Engineer: The target is a nuclear transport factor 2 family protein from Phyllobacteriaceae: MAIANMIGATVQNTSPSAVLQAYVDGSRDLDCTKLVKCFHPKAIMTGILVDKPIAGTPELYLADIDRMASQGVSNEGYEARIESLIVKGSVASATVIMSGLAGLNFNDFMHLVEEDGHWSIISKLFTTV

The starting minibinder is: SPPTPEDEEAFRERFLKLARENPGKTMEEVMRATLRELREEGGSPIAQLAANPELTPEQFGYVFLFLSKMARLLKAEFERIRQ

Folding the sequences together gives this model.
């Protein structure tokens, strides 16, 4: 049997920057399959949605992305950039700036972890701007 | 329950009023003020739902999709007010 990390590894999870790019692309395309692979199974998602504190998991975001995709919502004008990526061994942090995500703008503060060559987002702290 | 056309119109009317009164505020800041005022007045089911500290995933979806829709629909008018 070929070793699992050679066969089972996906390009989107081989570095923190690859994960964050997949997050940006999946958000742009309203692609829950790509987005679900970005997140650690135990990830948390906290933040402020306009005037409301949120504490939960990425499933809330994935469910809304899926609903928007099924409704044909356009992400016309979507722009994103990844900033302040800092990698320290098996952890990383970064900021994702998104504008025009279904009409809303977000700053996402991300923490990522690496496990056996597989990077994933384990915490997303967001705010609308 | 899903937001209604009445919820949308109430949000739109208050949003535009606040946008005109607050020319230095961003769209997000005006949206925040809009939700706060509608909630304090007590006549907006979606604003009350947004204030609920314990939302089911379905209720969270109603709030998120409503705010997304309002932002998309009001962007052009907001920009016009800012001219």
């Amino acid at each position: 049997m070929a070793i699992a990390n050679m066969i089972g590894a996906t390009v989107q999870n081989t570095s923190p920057s690859a994960v964050l790019q997949a997050y940006v692309d999946g958000s742009r395309d309203l692609d829950c399959t790509k987005l679900v692979k970005c997140f650690h199974p135990k990830a948390i998602m906290t933040g402020i949605l306009v005037d409301k504190p949120i504490a939960g998991t990425p499933e809330l975001y994935l469910a809304d992305i899926d609903r928007m995709a099924s409704q044909g919502v356009s992400n016309e004008g979507y722009e994103a950039r990844i900033e302040s990526l800092i990698v320290k061994g098996s952890v990383a942090s970064a900021t994702v700036i998104m504008s025009g995500l279904a009409g809303l703008n977000f700053n996402d503060f991300m923490h990522l972890v690496e496990e056996d060559g597989h990077w994933s987002i384990i915490s997303k702290l967001f705010t609308t701007v | 329950s899903p937001p209604t056309p009445e919820d949308e119109e109430a949000f739109r009317e208050r949003f535009l009023k606040l946008a005109r009164e607050n020319p230095g505020k961003t769209m997000e800041e005006v949206m925040r003020a809009t939700l706060r005022e509608l909630r304090e007045e007590g006549g907006s089911p979606i604003a009350q739902l947004a204030a609920n500290p314990e939302l089911t995933p379905e209720q969270f979806g109603y709030v998120f999709l409503f705010l997304s829709k309002m932002a998309r629909l009001l962007k052009a008018e907001f920009e016009r007010i800012r001219q």

Analyst: All structures and binding changes here are computed predictions, with no measurement to confirm them.

Engineer: The first trial is p.Tyr62Asp, in the binder's helix 4. The tyrosine has no consistent contact with the target. What happens?

Analyst: The mutation is predicted to stabilize the complex, and this design becomes the running best. Asp62 forms a salt bridge with the target's Arg67. The likely benefit is that an idle position now offers a negative charge to a nearby positive one.

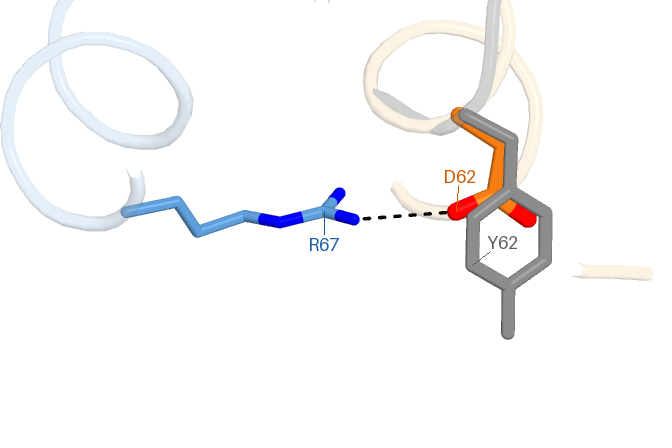
The binder's p.Tyr62Asp is shown with the old side chain in gray, the new one in orange and the target's Arg67 in blue. These views use one predicted model apiece and draw its polar contacts as dashes; some don't hold up in repeat predictions, and the text doesn't count them.

Engineer: Building on that, what about p.Ala50Ser in helix 3? The alanine only grazes the target's Lys52.

Analyst: Predicted binding is essentially unchanged, so the running best stands. Serine brushes the target's Asp51 and Lys52, but its hydroxyl apparently finds no firm partner.

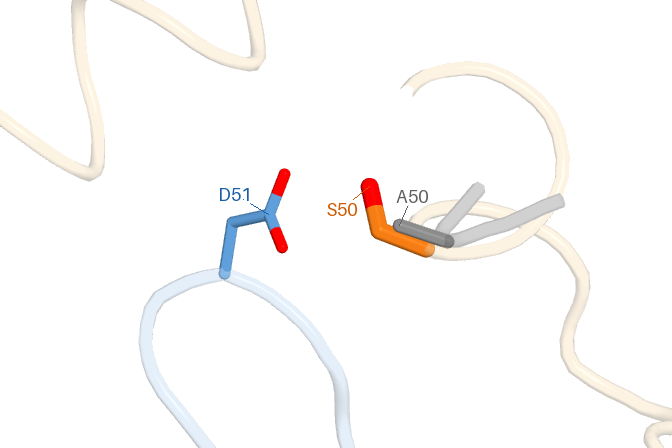
The p.Ala50Ser site is shown beside the target's Asp51.

Engineer: In helix 4, the binder's Leu65 rests against the target's Arg67 and Met68. How does p.Leu65Asp fare?

Analyst: It is a predicted loss, and leucine stays. The aspartate makes a salt bridge with the target's Arg67, but also sits near the target's negative Asp64. The binder's Arg72 loses its hydrogen bond to the backbone of target Ala102 as well. Repulsion and the loss of nonpolar packing probably outweigh the new ion pair.

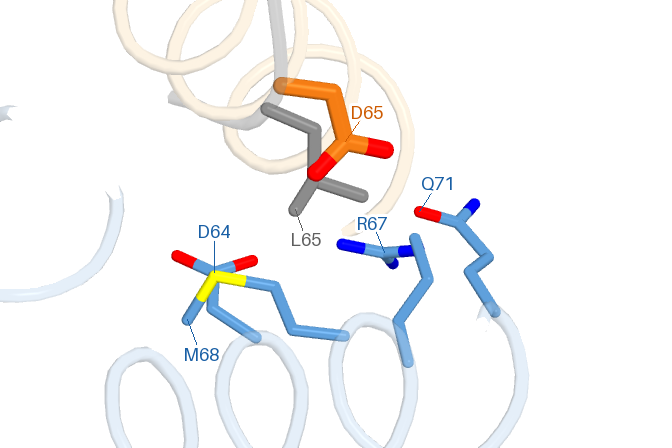
The target's Asp64, Arg67, Met68 and Gln71 are drawn around p.Leu65Asp.

Engineer: The binder's Glu28, in helix 2, hydrogen-bonds to the target's Thr128 and lies against both it and Val129. What does p.Glu28Asp do?

Analyst: By the model, the design is about as likely to bind as before, so glutamate is retained. Aspartate makes the same contacts, which suggests that the site tolerates a shorter side chain of the same charge.

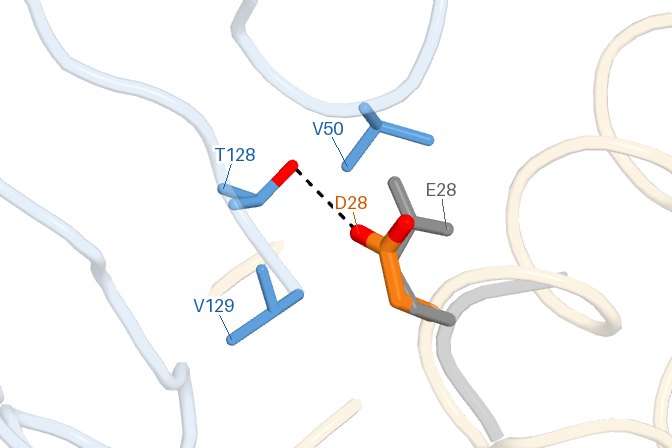
The p.Glu28Asp mutation appears with the target's Val50, Thr128 and Val129.

Engineer: Next is p.Gly61Ser in helix 4, where the glycine makes only glancing contact with the target's Asp64 and Arg67.

Analyst: That is predicted to destabilize the complex and is dropped. Serine hydrogen-bonds to the target's Asp64 and leans on its Arg67, while the binder's Arg72 loses contact with target Val73. A side chain here may nudge the helix out of its preferred seating, costing more than the added bond returns.

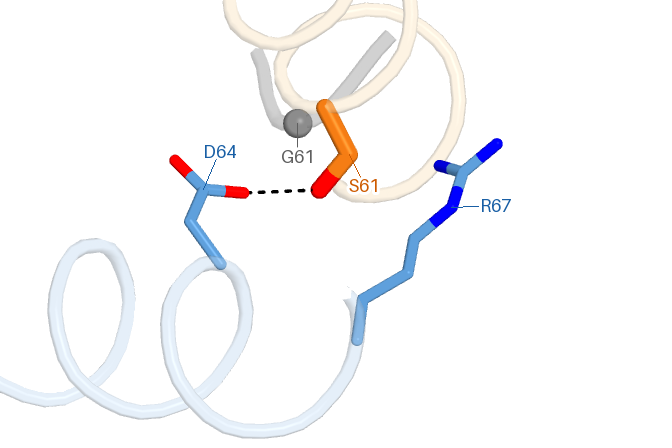
This view shows p.Gly61Ser with the target's Asp64 and Arg67.

Engineer: The binder's Arg32, in helix 2, touches the target's Val50 and Asp51 and hydrogen-bonds to that valine's backbone. What about p.Arg32Pro?

Analyst: The model makes this variant less likely to bind, so arginine stays. Proline still touches both residues, but the hydrogen bond is gone, and the binder's Glu28 loses its bond and packing with target Thr128. Proline lacks the backbone NH that a helix uses, so it plausibly distorts helix 2.

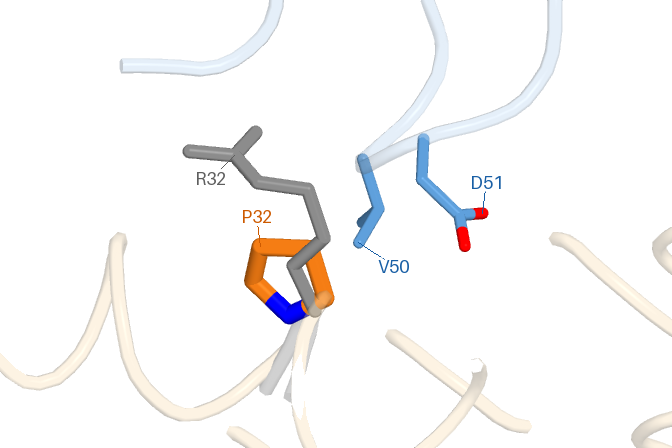
The target's Val50 and Asp51 are shown next to p.Arg32Pro.

Engineer: Back in helix 4, the binder's Ser68 hydrogen-bonds to the backbone of the target's Ala102. What comes of p.Ser68Ala?

Analyst: A predicted gain, and it joins Asp62 in the running best. Alanine gives up the hydrogen bond and nestles against the target's Ala102 and Leu104, while the binder's Leu65 picks up contact with target Asp64. This nonpolar patch probably suits a methyl group better than a hydroxyl, which must shed water to be buried.

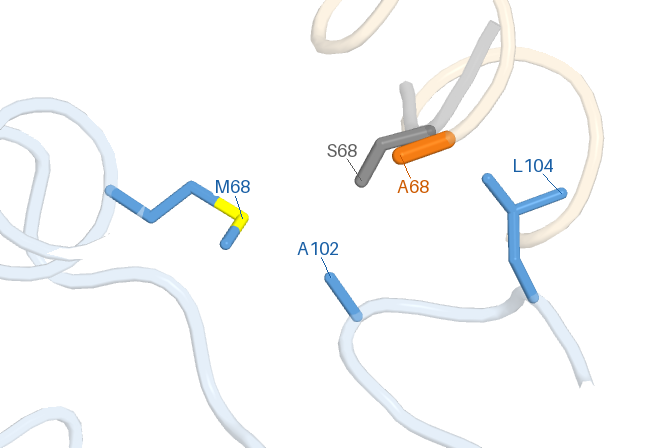
The p.Ser68Ala site is drawn with the target's Met68, Ala102 and Leu104.

Engineer: Then p.Glu28Lys replaces the helix 2 glutamate that bonds to the target's Thr128 and touches its Val129. How does it compare?

Analyst: It comes out as a predicted loss and is set aside. Lysine touches both residues and bonds to the backbone of target Thr128, but the binder's Arg32 no longer packs against target Val50. Since aspartate is tolerated, charge reversal is a plausible cause, perhaps by unsettling that positive arginine one helical turn away.

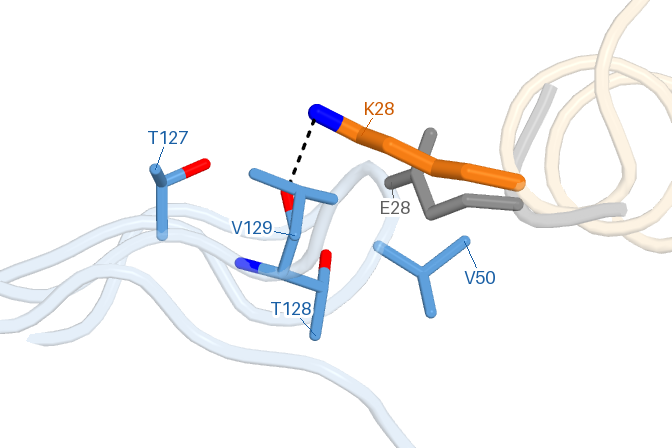
The target's Val50, Thr127, Thr128 and Val129 accompany p.Glu28Lys.

Engineer: The binder's Val63, in helix 4, only just reaches the target's Leu49. What does p.Val63Leu bring?

Analyst: The design is more likely to bind, by the model, and becomes the running best. Leu63 settles against the target's Leu49 and Lys52, though the binder's Leu65 gives up its contact with target Asp64. The longer side chain probably fills space that valine leaves open, and leucine also generally favors helices more.

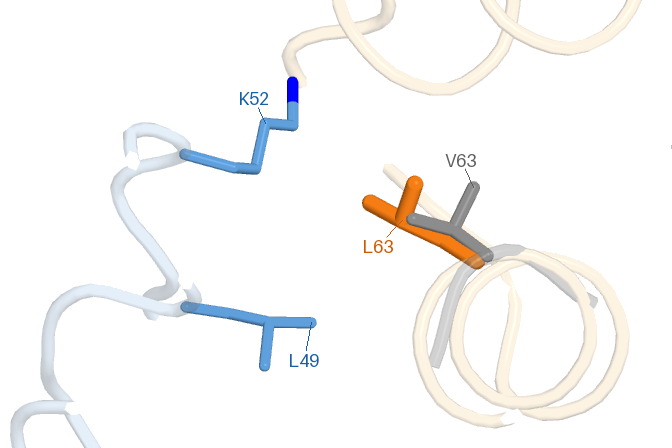
The p.Val63Leu mutation is shown with the target's Leu49 and Lys52.

Engineer: What about p.Leu65Tyr, at the helix 4 leucine lying on the target's Arg67 and Met68?

Analyst: Tyrosine is predicted to destabilize the complex, so it is not kept. It retains those contacts and adds packing and a hydrogen bond with target Gln71. The binder's Gly61 backbone also bonds to target Arg67, but its Leu63 loses contact with target Lys52. The bulky ring may shift the helix. Taken with the aspartate trial, this suggests a preference for a medium-sized nonpolar residue.

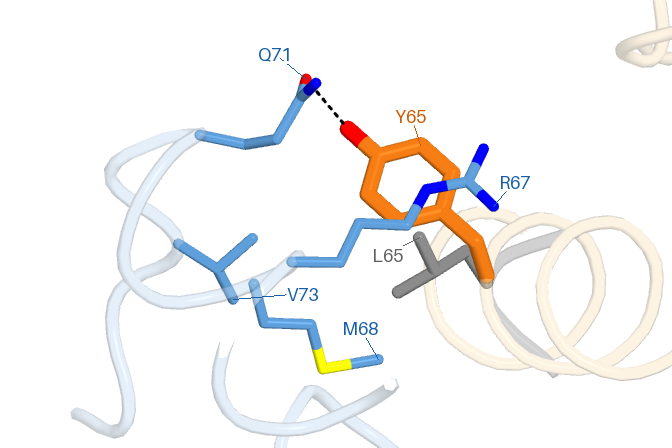
The target's Arg67, Met68, Gln71 and Val73 are drawn near p.Leu65Tyr.

Engineer: The binder's Glu58, in helix 4, hydrogen-bonds through its backbone to the target's Arg67. What follows from p.Glu58Val?

Analyst: There is no clear predicted change, and the running best stays as it is. Valine makes the same backbone bond, which probably explains why the side chain matters little.

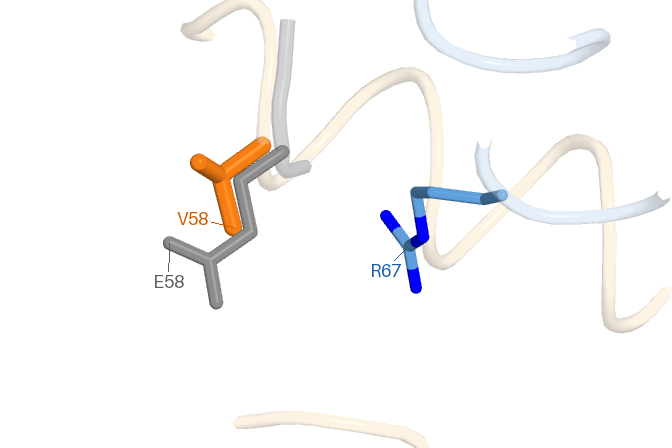
This close-up shows p.Glu58Val and the target's Arg67.

Engineer: In a binder loop, the backbone of Asn52 hydrogen-bonds to the target's Lys52. How does p.Asn52Ile do?

Analyst: Predicted binding stays about level, so asparagine remains. The bond survives with isoleucine, and the target seems to recognize mainly the main chain here.

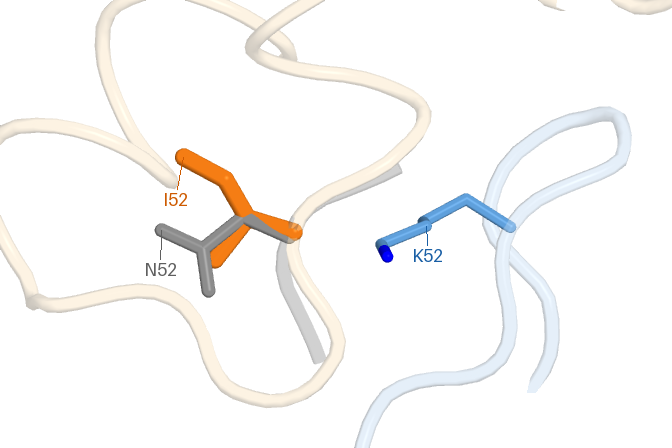
The binder's p.Asn52Ile is pictured with the target's Lys52.

Engineer: The next trial is p.Leu35Pro in helix 2. The leucine sits against the target's Val50 and Asp51.

Analyst: The predicted loss is large, and the mutation is discarded. Proline touches target Asp51 but not Val50, and the binder's Glu28 loses its hold on target Thr128. A new salt bridge from the binder's Arg36 to target Asp51 does not make up the difference. Proline likely both removes hydrophobic packing and disrupts the helix that positions the neighboring contacts.

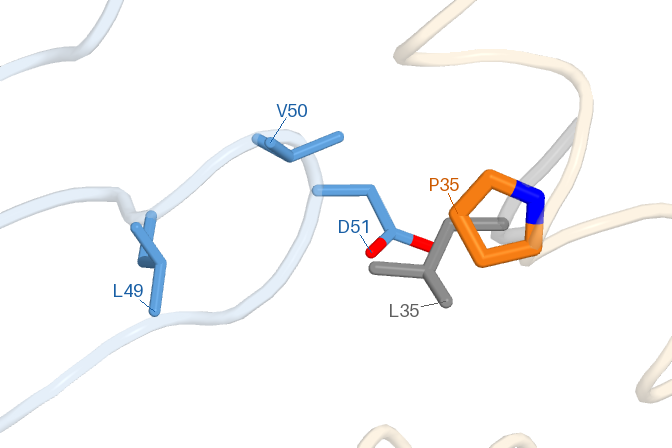
The p.Leu35Pro site appears with the target's Leu49, Val50 and Asp51.

Engineer: Also in helix 2, the binder's Met27 has no lasting contact with the target. What happens with p.Met27Phe?

Analyst: It is predicted to stabilize the complex and is carried into the running best. Phenylalanine has no lasting target contact either, and the binder's Arg32 stops packing against target Asp51. The contacts do not explain the gain; an effect on the binder's own fold is only a possibility.

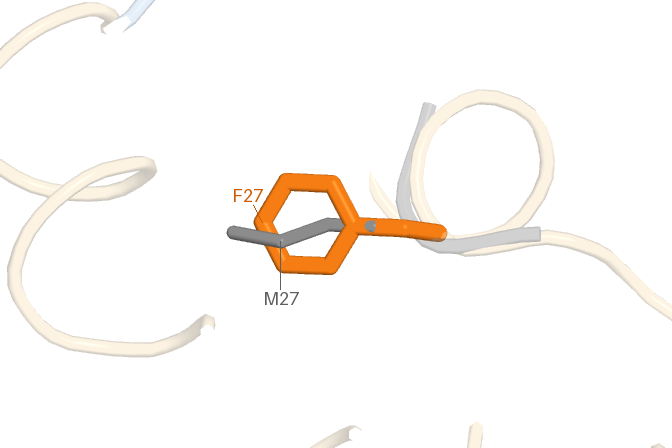
The p.Met27Phe site is shown with no target residue near enough to draw.

Engineer: One turn along, the binder's Met31 rests on the target's Val50. And p.Met31Tyr?

Analyst: By the model, that design is less likely to bind, so methionine stays. Tyrosine still meets the valine, and the binder's Arg32 regains contact with target Asp51, but its Glu28 loses both bond and packing with target Thr128. The rigid ring may fit less easily than flexible methionine and displace this part of helix 2.

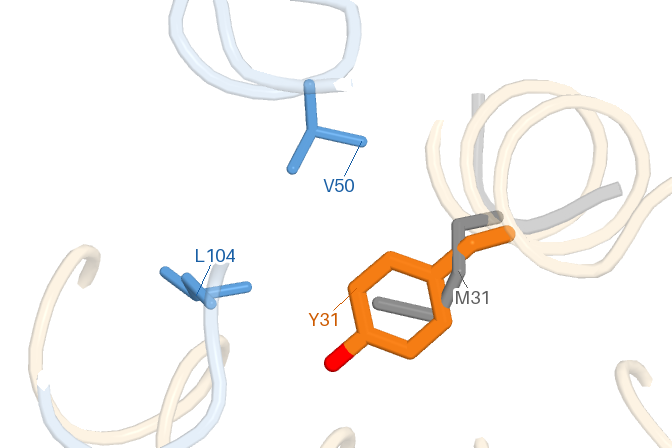
The target's Val50 and Leu104 are shown with p.Met31Tyr.

Engineer: What about p.Lys25Ala, at a binder loop residue that makes no regular contact with the target?

Analyst: The prediction is roughly neutral, and lysine is kept. Alanine does not engage the target either, consistent with a position outside the interface.

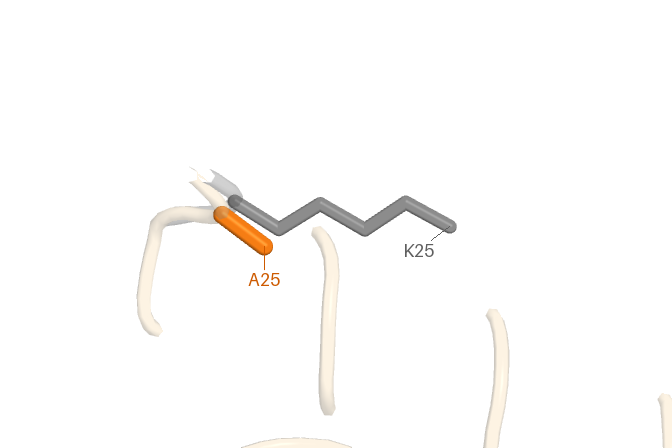
This view shows p.Lys25Ala, with no target residue within drawing distance.

Engineer: The binder's Arg36, in helix 2, lies against the target's Asp51. How does p.Arg36Glu turn out?

Analyst: As a predicted loss, leaving the running best in place. Glutamate hardly reaches that aspartate, although the binder's Arg32 regains contact with it. The likely cause is putting a negative charge in place of a positive one beside an acidic target residue.

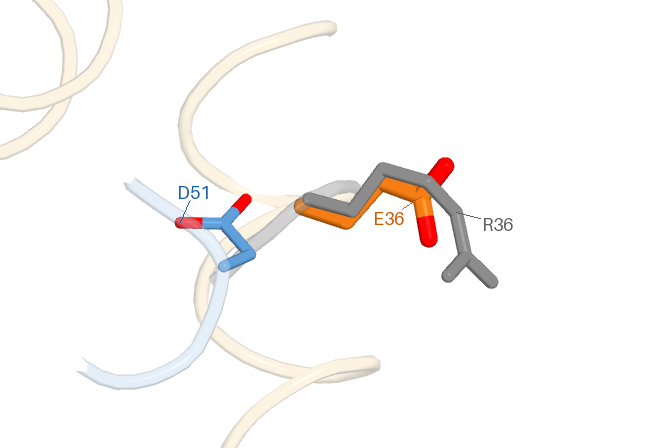
The p.Arg36Glu mutation is drawn beside the target's Asp51.

Engineer: Which design is best overall?

Analyst: The one carrying p.Tyr62Asp, p.Ser68Ala, p.Val63Leu and p.Met27Phe. By the model, it is far more likely to bind than the starting design, and its interface is predicted with confidence. Its sequence is: SPPTPEDEEAFRERFLKLARENPGKTFEEVMRATLRELREEGGSPIAQLAANPELTPEQFGDLFLFLAKMARLLKAEFERIRQ

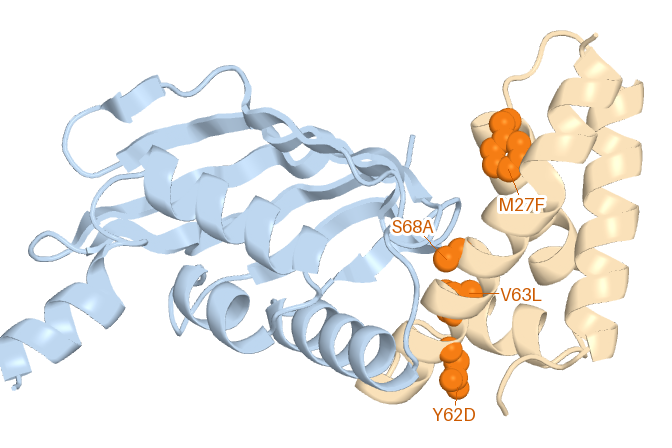
The whole final complex is shown with the target in pale blue, the binder in pale orange and the side chains that differ from the start as orange spheres.

Engineer: So what does this target want from a binder?

Analyst: The predictions favor a nonpolar face on helix 4. The binder's Phe60, Leu63, Phe64 and Leu67 gather around the target's Leu49, with Phe64 also reaching target Met68, Leu104 and Phe106, though among these only position 63 is varied. They favor leucine at binder positions 63 and 65, and a small alanine at 68 against target Ala102 and Leu104. Polar contacts complete this face: the binder's acidic Asp62 pairs with target Arg67, and its Arg72 bonds to the backbone of target Ala102.

On helix 2, they favor the binder's nonpolar Met31 and Leu35 against target Val50, its positive Arg36 and Arg39 near target Asp51, and an acidic residue at position 28 beside target Thr128. Phenylalanine at binder position 27 is favored without a steady contact. Binder positions 52 and 58, which bond through the backbone, tolerate the swaps tried.

The predictions argue against proline within helix 2, reversed charges at binder positions 28 and 36, serine at 61, aspartate at 65, and tyrosine at 31 or 65. An added hydrogen bond or salt bridge is no guarantee of a predicted gain, especially where it disturbs packing that is already in place.